Side-chain edits in an antibody Fv directed at a MarR family regulator

The starting design was an antibody Fv modelled against a helical surface of a MarR family transcriptional regulator from Pseudomonadota.

Target sequence: MDQFQQNSAGYLANHMARLFAAGLARRIQPLGLAPAQFMVLLELWHDDGRTQADLTAALDVEQATMANTLKRMERDGLIRREPSEEDRRARLIHLTDRARALEARAKAAAEMQNAQALAGLEEAERTAFTGLMRRVIANMQRG

Starting design: VH: QITLKESGPTLVKPTQTLTLTCTFSGFNMITDFVFISWIRQPPGKALEWLALIFPFGETYNNPSLKSRLTVTKDTSKNQVVLTMTNMDPVDTATYYCARTTQDLTIDYWGQGTLVTVSS VL: DIQMTQSPSSLSTSVGDRVTITCRASQGVEKYVAWYQQKPGKAPKLLIYEASNLQSGVASRFSGSGSGTDFTFTISSLQPEDVATYFCQQDFVTPWTFGQGTKLEIK

The predicted pose of the binder on its target:
Amino acid sequence: MDQFQQNSAGYLANHMARLFAAGLARRIQPLGLAPAQFMVLLELWHDDGRTQADLTAALDVEQATMANTLKRMERDGLIRREPSEEDRRARLIHLTDRARALEARAKAAAEMQNAQALAGLEEAERTAFTGLMRRVIANMQRG
Amino acid sequence: QITLKESGPTLVKPTQTLTLTCTFSGFNMITDFVFISWIRQPPGKALEWLALIFPFGETYNNPSLKSRLTVTKDTSKNQVVLTMTNMDPVDTATYYCARTTQDLTIDYWGQGTLVTVSS
Amino acid sequence: DIQMTQSPSSLSTSVGDRVTITCRASQGVEKYVAWYQQKPGKAPKLLIYEASNLQSGVASRFSGSGSGTDFTFTISSLQPEDVATYFCQQDFVTPWTFGQGTKLEIK
């Protein structure tokens, strides 16, 4: 490994992000979930009854990508669509009972990924690590 | 050997706040990736699940108790703390903490502590 | 909330008999049912998880089956030490809920 790569925060962060994402995908696959579906479920577990536009904005993805994800989630029995009383042309996306049942298990799988990635770090080190990452993200968002 | 032990007051007056501590040994929540549940059993009645706390601090509380429950952890001490506000005589029960696996199975229980709520 | 209804509420049988306890969930819970034994004054002990898996260290006379809404717990040959109350529990969706229990006695 080149010395530049070993000392570059950006290179290391991008490599780490790919490994985190791959690990998540493997852990939620037994639950019948793909990463894109998990991201939508996180929004709906927090605040159910959202429009496609709301979810597109919250997750910062293209509308066509969101439409395809929601179509697959509906096929897989994770969501249902209902007309909005406030805007009859809008459809509200609601969790099914199956999707509600997955919340604790899916979040446990995601935390298992984090536990494995951070294995061997003491609690103070884990706290410092997440704190430093939040500071770096804040710096990048300002500039 | 896996053990859990509940500690705290056994008698509480109505409206007071109950604080129970679960001290466990033989495992660590983070390194073994296990959870802690709180469950209670009123005398002669069914078990009632109260809460679940994740190794990294996310919690799920029984909605029937709403905001009365708070669960926190101190991983360095192998402790989990249940706080329950505005106690009432109907909250008289044996309170258990229990280890919960990554598959969400409750596999080891503490001995329980009886908490009586009365004047 | 998912209601877990056990049947029977109490049962009196003889040593050596086959014991069957049933549990019905008010909604489908897939395989996510556990069975516990609770002796008087003691904490529950896990016997069966995910409907049919025997917990480590539990005697092989205990078994479970079922999926969806209907679940069965069986003791193949009742022993004196099996006198207890038995509970089913779903861990499919929070709040997790327990059956009301089945008290098992020996004639």

All structures and binding outcomes were computed predictions, and experiments might show otherwise. Binder residues carry H: or L: for the heavy or light chain, while target residues have no prefix. Numbering runs sequentially along each chain.

Heavy-chain phenylalanines covered the region around Ala108, Glu111 and Ala115. CDR-H3 reached Ala104, Arg105 and Met112, and the light chain met Ala101 and Arg105. Each mutant was made from, and compared with, the best design so far, called the template.

1. The first mutant combined asparagine in place of H:Asp103, which made a backbone hydrogen bond to Arg105, with tyrosine in place of L:Phe92, which rested on Ala101. Set against the starting template, its predicted binding was far superior. Both new residues kept the old contacts, which therefore did not explain the gain, and neither edit could be credited alone. Both were carried forward.

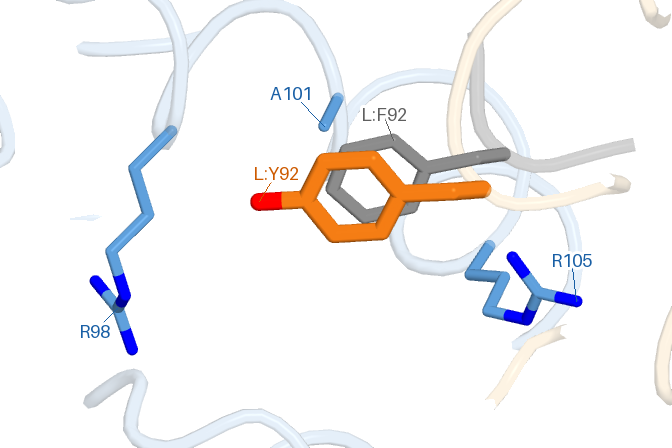
Tyrosine (orange) in place of L:Phe92 (gray), with target residues Arg98, Ala101 and Arg105 (blue). Only one of the repeated predictions is pictured each time, with dashes for its possible hydrogen bonds; the description keeps to bonds found in a majority of the models.

2. Valine was put in place of L:Tyr92, the CDR-L3 residue lying against Ala101. The edit shifted predicted binding very unfavorably and was discarded. Valine only grazed Ala101 and Arg105, suggesting that its short, branched side chain could not cover the surface as the ring had.

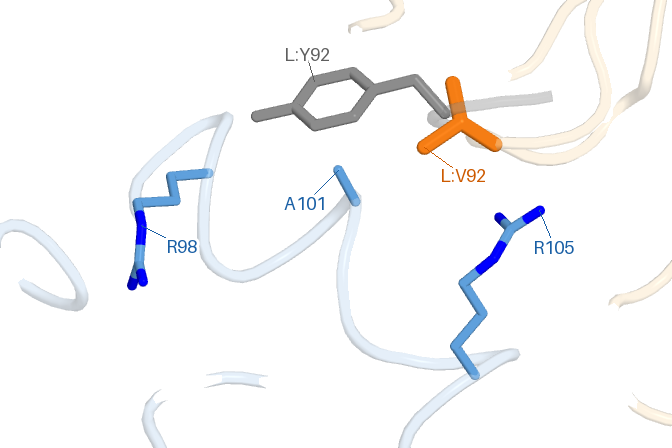
Valine in place of L:Tyr92, with target Arg98, Ala101 and Arg105.

3. This mutant had leucine in place of H:Phe54, which contacted Lys107, Ala108 and Glu111, and asparagine in place of L:Asp91, which formed a salt bridge and backbone hydrogen bond with Arg105. It was predicted to engage the target less tightly than the template and was dropped. Leucine no longer reached Lys107, and neutral asparagine kept the hydrogen bond without the salt bridge. Either loss could have been responsible.

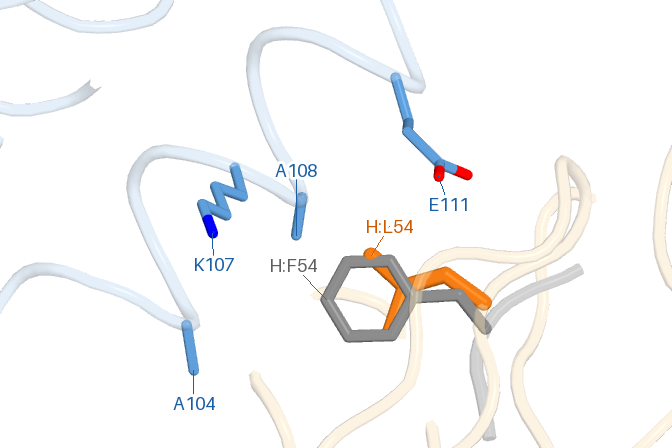
Leucine in place of H:Phe54, with target Ala104, Lys107, Ala108 and Glu111.

4. Asparagine in place of L:Asp91, the charged partner of Arg105, was paired with leucine in place of L:Tyr92, which covered Ala101. Swapped into the template, the pair severely impaired modelled binding and was not kept. Leucine still met Ala101, while asparagine retained only the backbone hydrogen bond. The cost may have come from the missing charge, the missing ring or both.

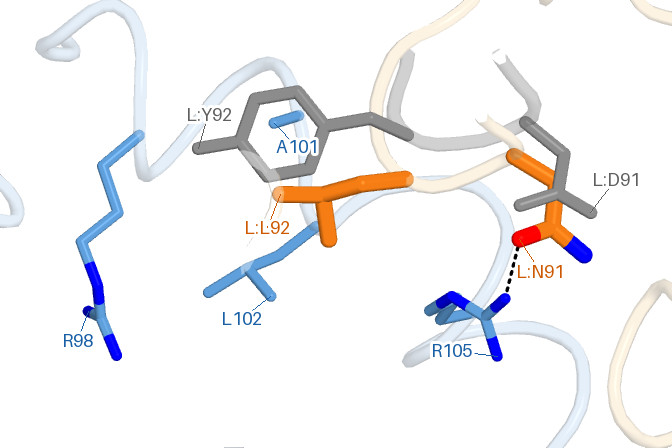
Leucine in place of L:Tyr92 and asparagine in place of L:Asp91, with target Arg98, Ala101, Leu102 and Arg105.

5. Tryptophan was introduced in place of H:Glu58, a CDR-H2 residue salt-bridged to Lys107 but close to the like charges of Glu103 and Glu111. The mutant's predicted binding was about indistinguishable from that of the template, which was retained. Tryptophan lay against Lys107, so packing and relief of repulsion may have offset the lost salt bridge.

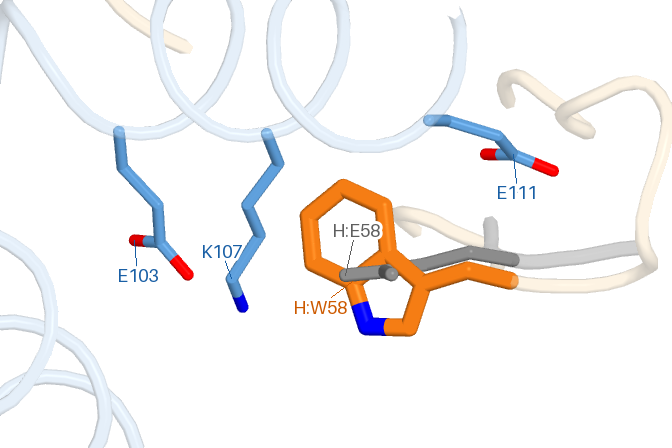
Tryptophan in place of H:Glu58, with target Glu103, Lys107 and Glu111.

6. Asparagine was tried in place of L:Tyr92, at the contact with Ala101. Computed binding took a large unfavorable shift, and tyrosine stayed. Like valine, asparagine made only glancing contact with Ala101 and Arg105. Similar results from polar and nonpolar replacements pointed to size or shape as the likely cause.

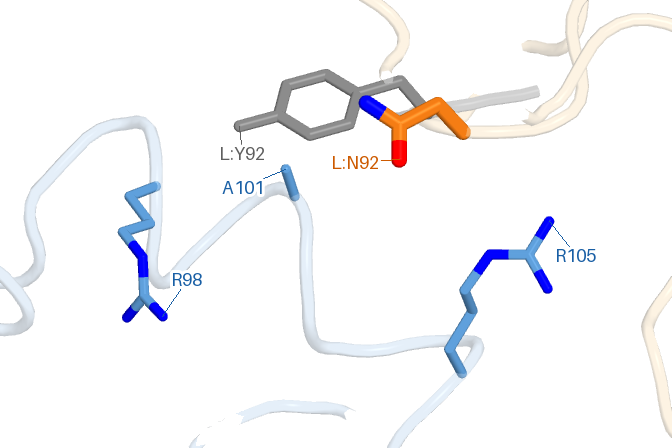
Asparagine in place of L:Tyr92, with target Arg98, Ala101 and Arg105.

7. Isoleucine in place of H:Phe54, which spanned Lys107, Ala108 and Glu111, accompanied aspartate in place of H:Asn103, which had a backbone hydrogen bond to Arg105. The mutant was predicted to engage the target far less tightly and was set aside. It could not be positioned reliably on the target, so no contacts were available to explain the loss or apportion it.

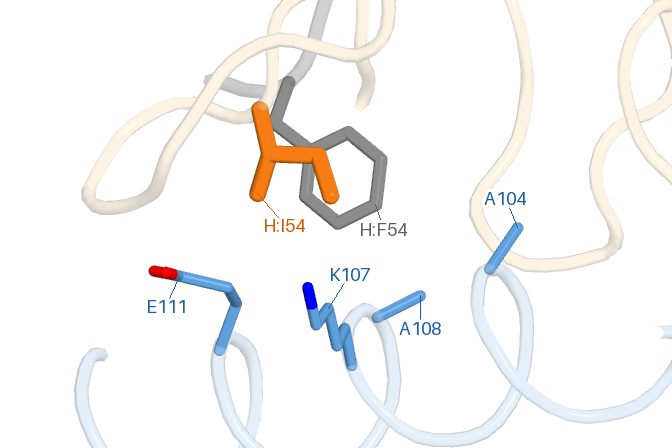
Isoleucine in place of H:Phe54, with target Ala104, Lys107, Ala108 and Glu111.

8. Tyrosine was put in place of H:Phe56, whose ring touched Glu111, Ala115 and Arg126. The swap did not appreciably alter predicted binding and was not adopted. Tyrosine stayed against Glu111 and Arg126 and hydrogen-bonded to the latter, but left Ala115, apparently an even exchange.

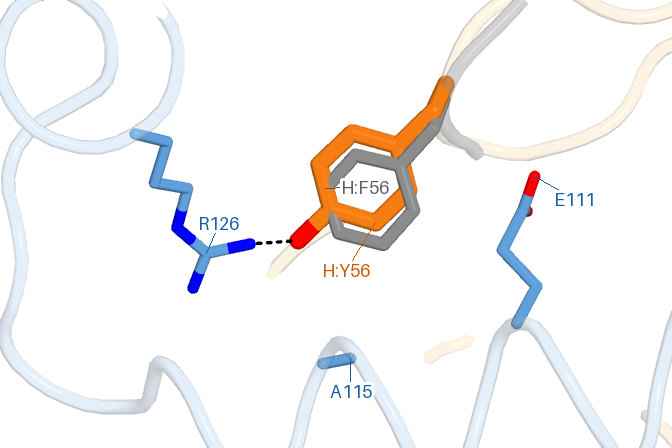
Tyrosine in place of H:Phe56, with target Glu111, Ala115 and Arg126.

9. This mutant carried glutamine in place of H:Leu104, which sat against Ala104 and Arg105 from CDR-H3. Its computed binding was inferior to the template's, so leucine remained. Glutamine held only Arg105, while H:Tyr60 also left Ala104 and gained a hydrogen bond to Lys107. The methyl group of Ala104 was probably better served by a nonpolar neighbor.

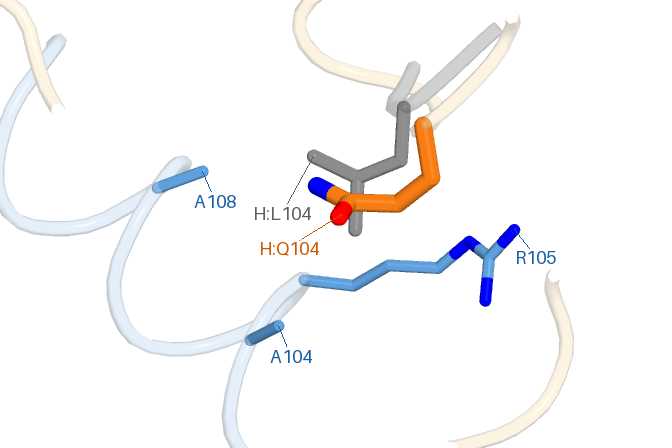
Glutamine in place of H:Leu104, with target Ala104, Arg105 and Ala108.

10. Alanine in place of H:Tyr60 was combined with glutamate in place of H:Asn103. The tyrosine had touched Glu103 and Ala104, hydrogen-bonding to the former, and the asparagine had made a backbone hydrogen bond to Arg105. The edits left predicted binding about where it was, and the template stood. Alanine touched only Glu103, and glutamate scarcely reached Arg105. Elsewhere, H:Phe54 gained Ala104, H:Phe56 exchanged Arg126 for Asn114, H:Ile30 met Arg126, and H:Glu58 no longer lay near Glu103. These adjustments may have compensated, or the edits may have had opposing effects.

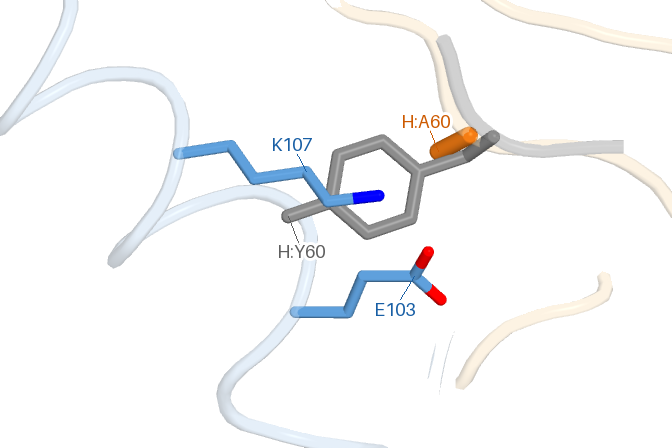
Alanine in place of H:Tyr60, with target Glu103 and Lys107 and the old binder laid onto the new pose.

11. Leucine in place of L:Tyr92, the partner of Ala101, was next examined alone. It greatly impaired predicted binding, even with L:Asp91 present, and was rejected. Leucine settled on Leu102, and H:Phe56 lost Glu111, Ala115 and Arg126, although H:Phe54, H:Leu104 and L:Thr94 gained contacts. The tyrosine ring may thus have helped to orient the whole Fv.

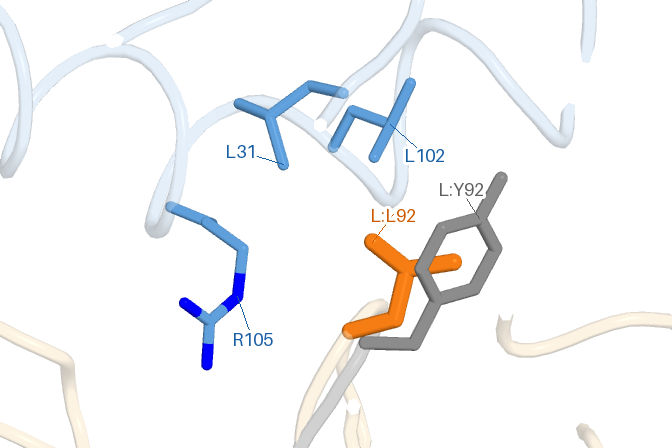
Leucine in place of L:Tyr92, with target Leu31, Leu102 and Arg105 and the old binder laid onto the new pose.

12. Leucine was tried in place of H:Tyr60, which lay over Glu103 and Ala104 and hydrogen-bonded to Glu103. The mutant was predicted to engage the target more tightly and became the template. Leucine touched both residues without that bond, and H:Phe56 gained Asn114. H:Glu58 lost both its proximity to Glu103 and its salt bridge to Lys107, and H:Asn103 lost its bond to Arg105. A compact nonpolar side chain still long enough to reach Ala104 may have fitted better, though the mixed changes left this uncertain.

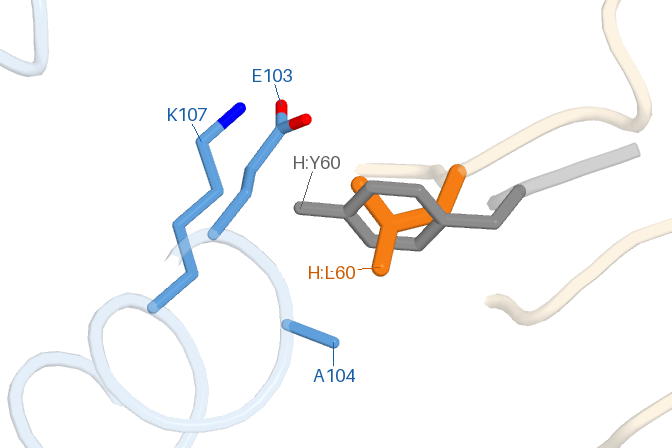
Leucine in place of H:Tyr60, with target Glu103, Ala104 and Lys107.

13. Tryptophan in place of L:Tyr92, which rested on Ala101, came with asparagine in place of L:Thr94, which brushed Ala104. Set against the template, the mutant was inferior in predicted binding, and neither edit was kept. Tryptophan maintained the Ala101 contact, asparagine skimmed Glu103, and L:Trp96 gained Ala104. The contacts gave no clear explanation, and neither edit was isolated.

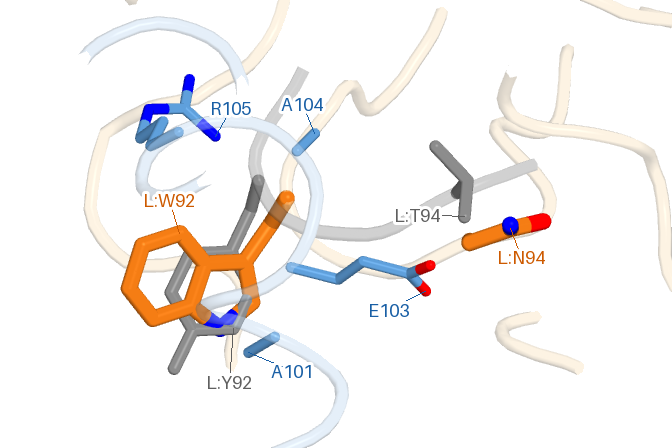
Tryptophan in place of L:Tyr92 and asparagine in place of L:Thr94, with target Ala101, Glu103, Ala104 and Arg105.

14. Phenylalanine was put in place of H:Pro55, a CDR-H2 residue in marginal contact with Glu111. The swap boosted predicted binding and was carried forward. Phenylalanine lay across Glu111, Met112 and Ala115 and made a backbone hydrogen bond to Glu111. H:Phe35 also reached Glu111, and H:Asn103 regained its bond to Arg105. The gain plausibly reflected both the larger nonpolar surface and a backbone NH, which proline lacks.

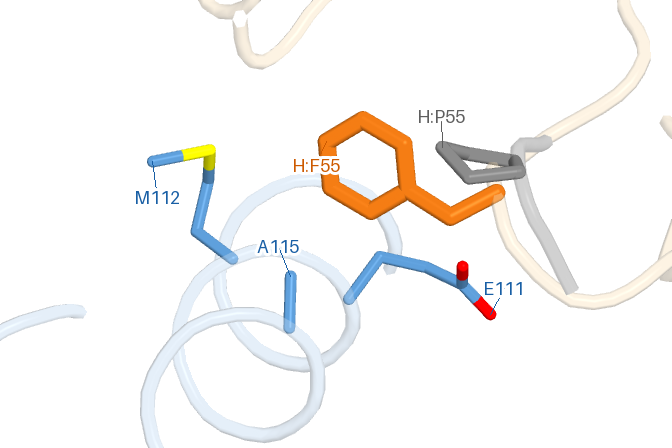
Phenylalanine in place of H:Pro55, with target Glu111, Met112 and Ala115.

The best design overall was mutant 14, which carried H:Phe55, H:Leu60, H:Asn103 and L:Tyr92. It was predicted to bind far better than the starting design, with a confidently modelled interface.

Final design: VH: QITLKESGPTLVKPTQTLTLTCTFSGFNMITDFVFISWIRQPPGKALEWLALIFFFGETLNNPSLKSRLTVTKDTSKNQVVLTMTNMDPVDTATYYCARTTQNLTIDYWGQGTLVTVSS VL: DIQMTQSPSSLSTSVGDRVTITCRASQGVEKYVAWYQQKPGKAPKLLIYEASNLQSGVASRFSGSGSGTDFTFTISSLQPEDVATYFCQQDYVTPWTFGQGTKLEIK

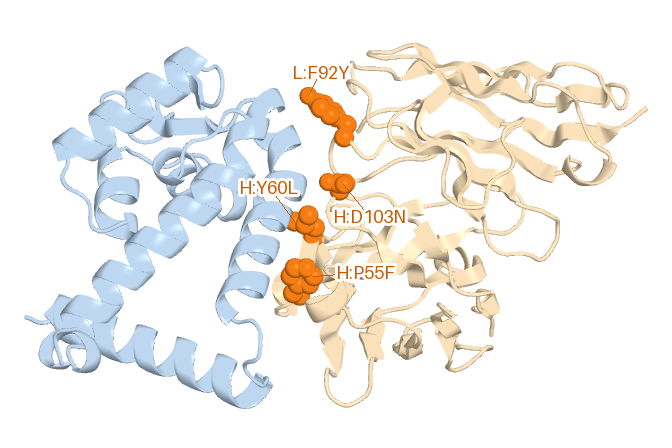
The final complex, with the target pale blue, the binder pale orange and side chains differing from the start as orange spheres.

Against this target, the predictions favored aromatic rings at H:54, H:55 and H:56 over the helical face from Lys107 to Ala115, and leucines at H:60 and H:104 around Ala104. They favored tyrosine at L:92 against Ala101. Aspartate at L:91 and asparagine at H:103 met Arg105 in the best design, although support for them, as for H:Phe54, came only from paired edits. The clearest things to avoid were smaller, nonaromatic residues at L:92, followed by glutamine at H:104. Tyrosine at H:56 and tryptophan at H:58 were tolerated but brought no predicted gain.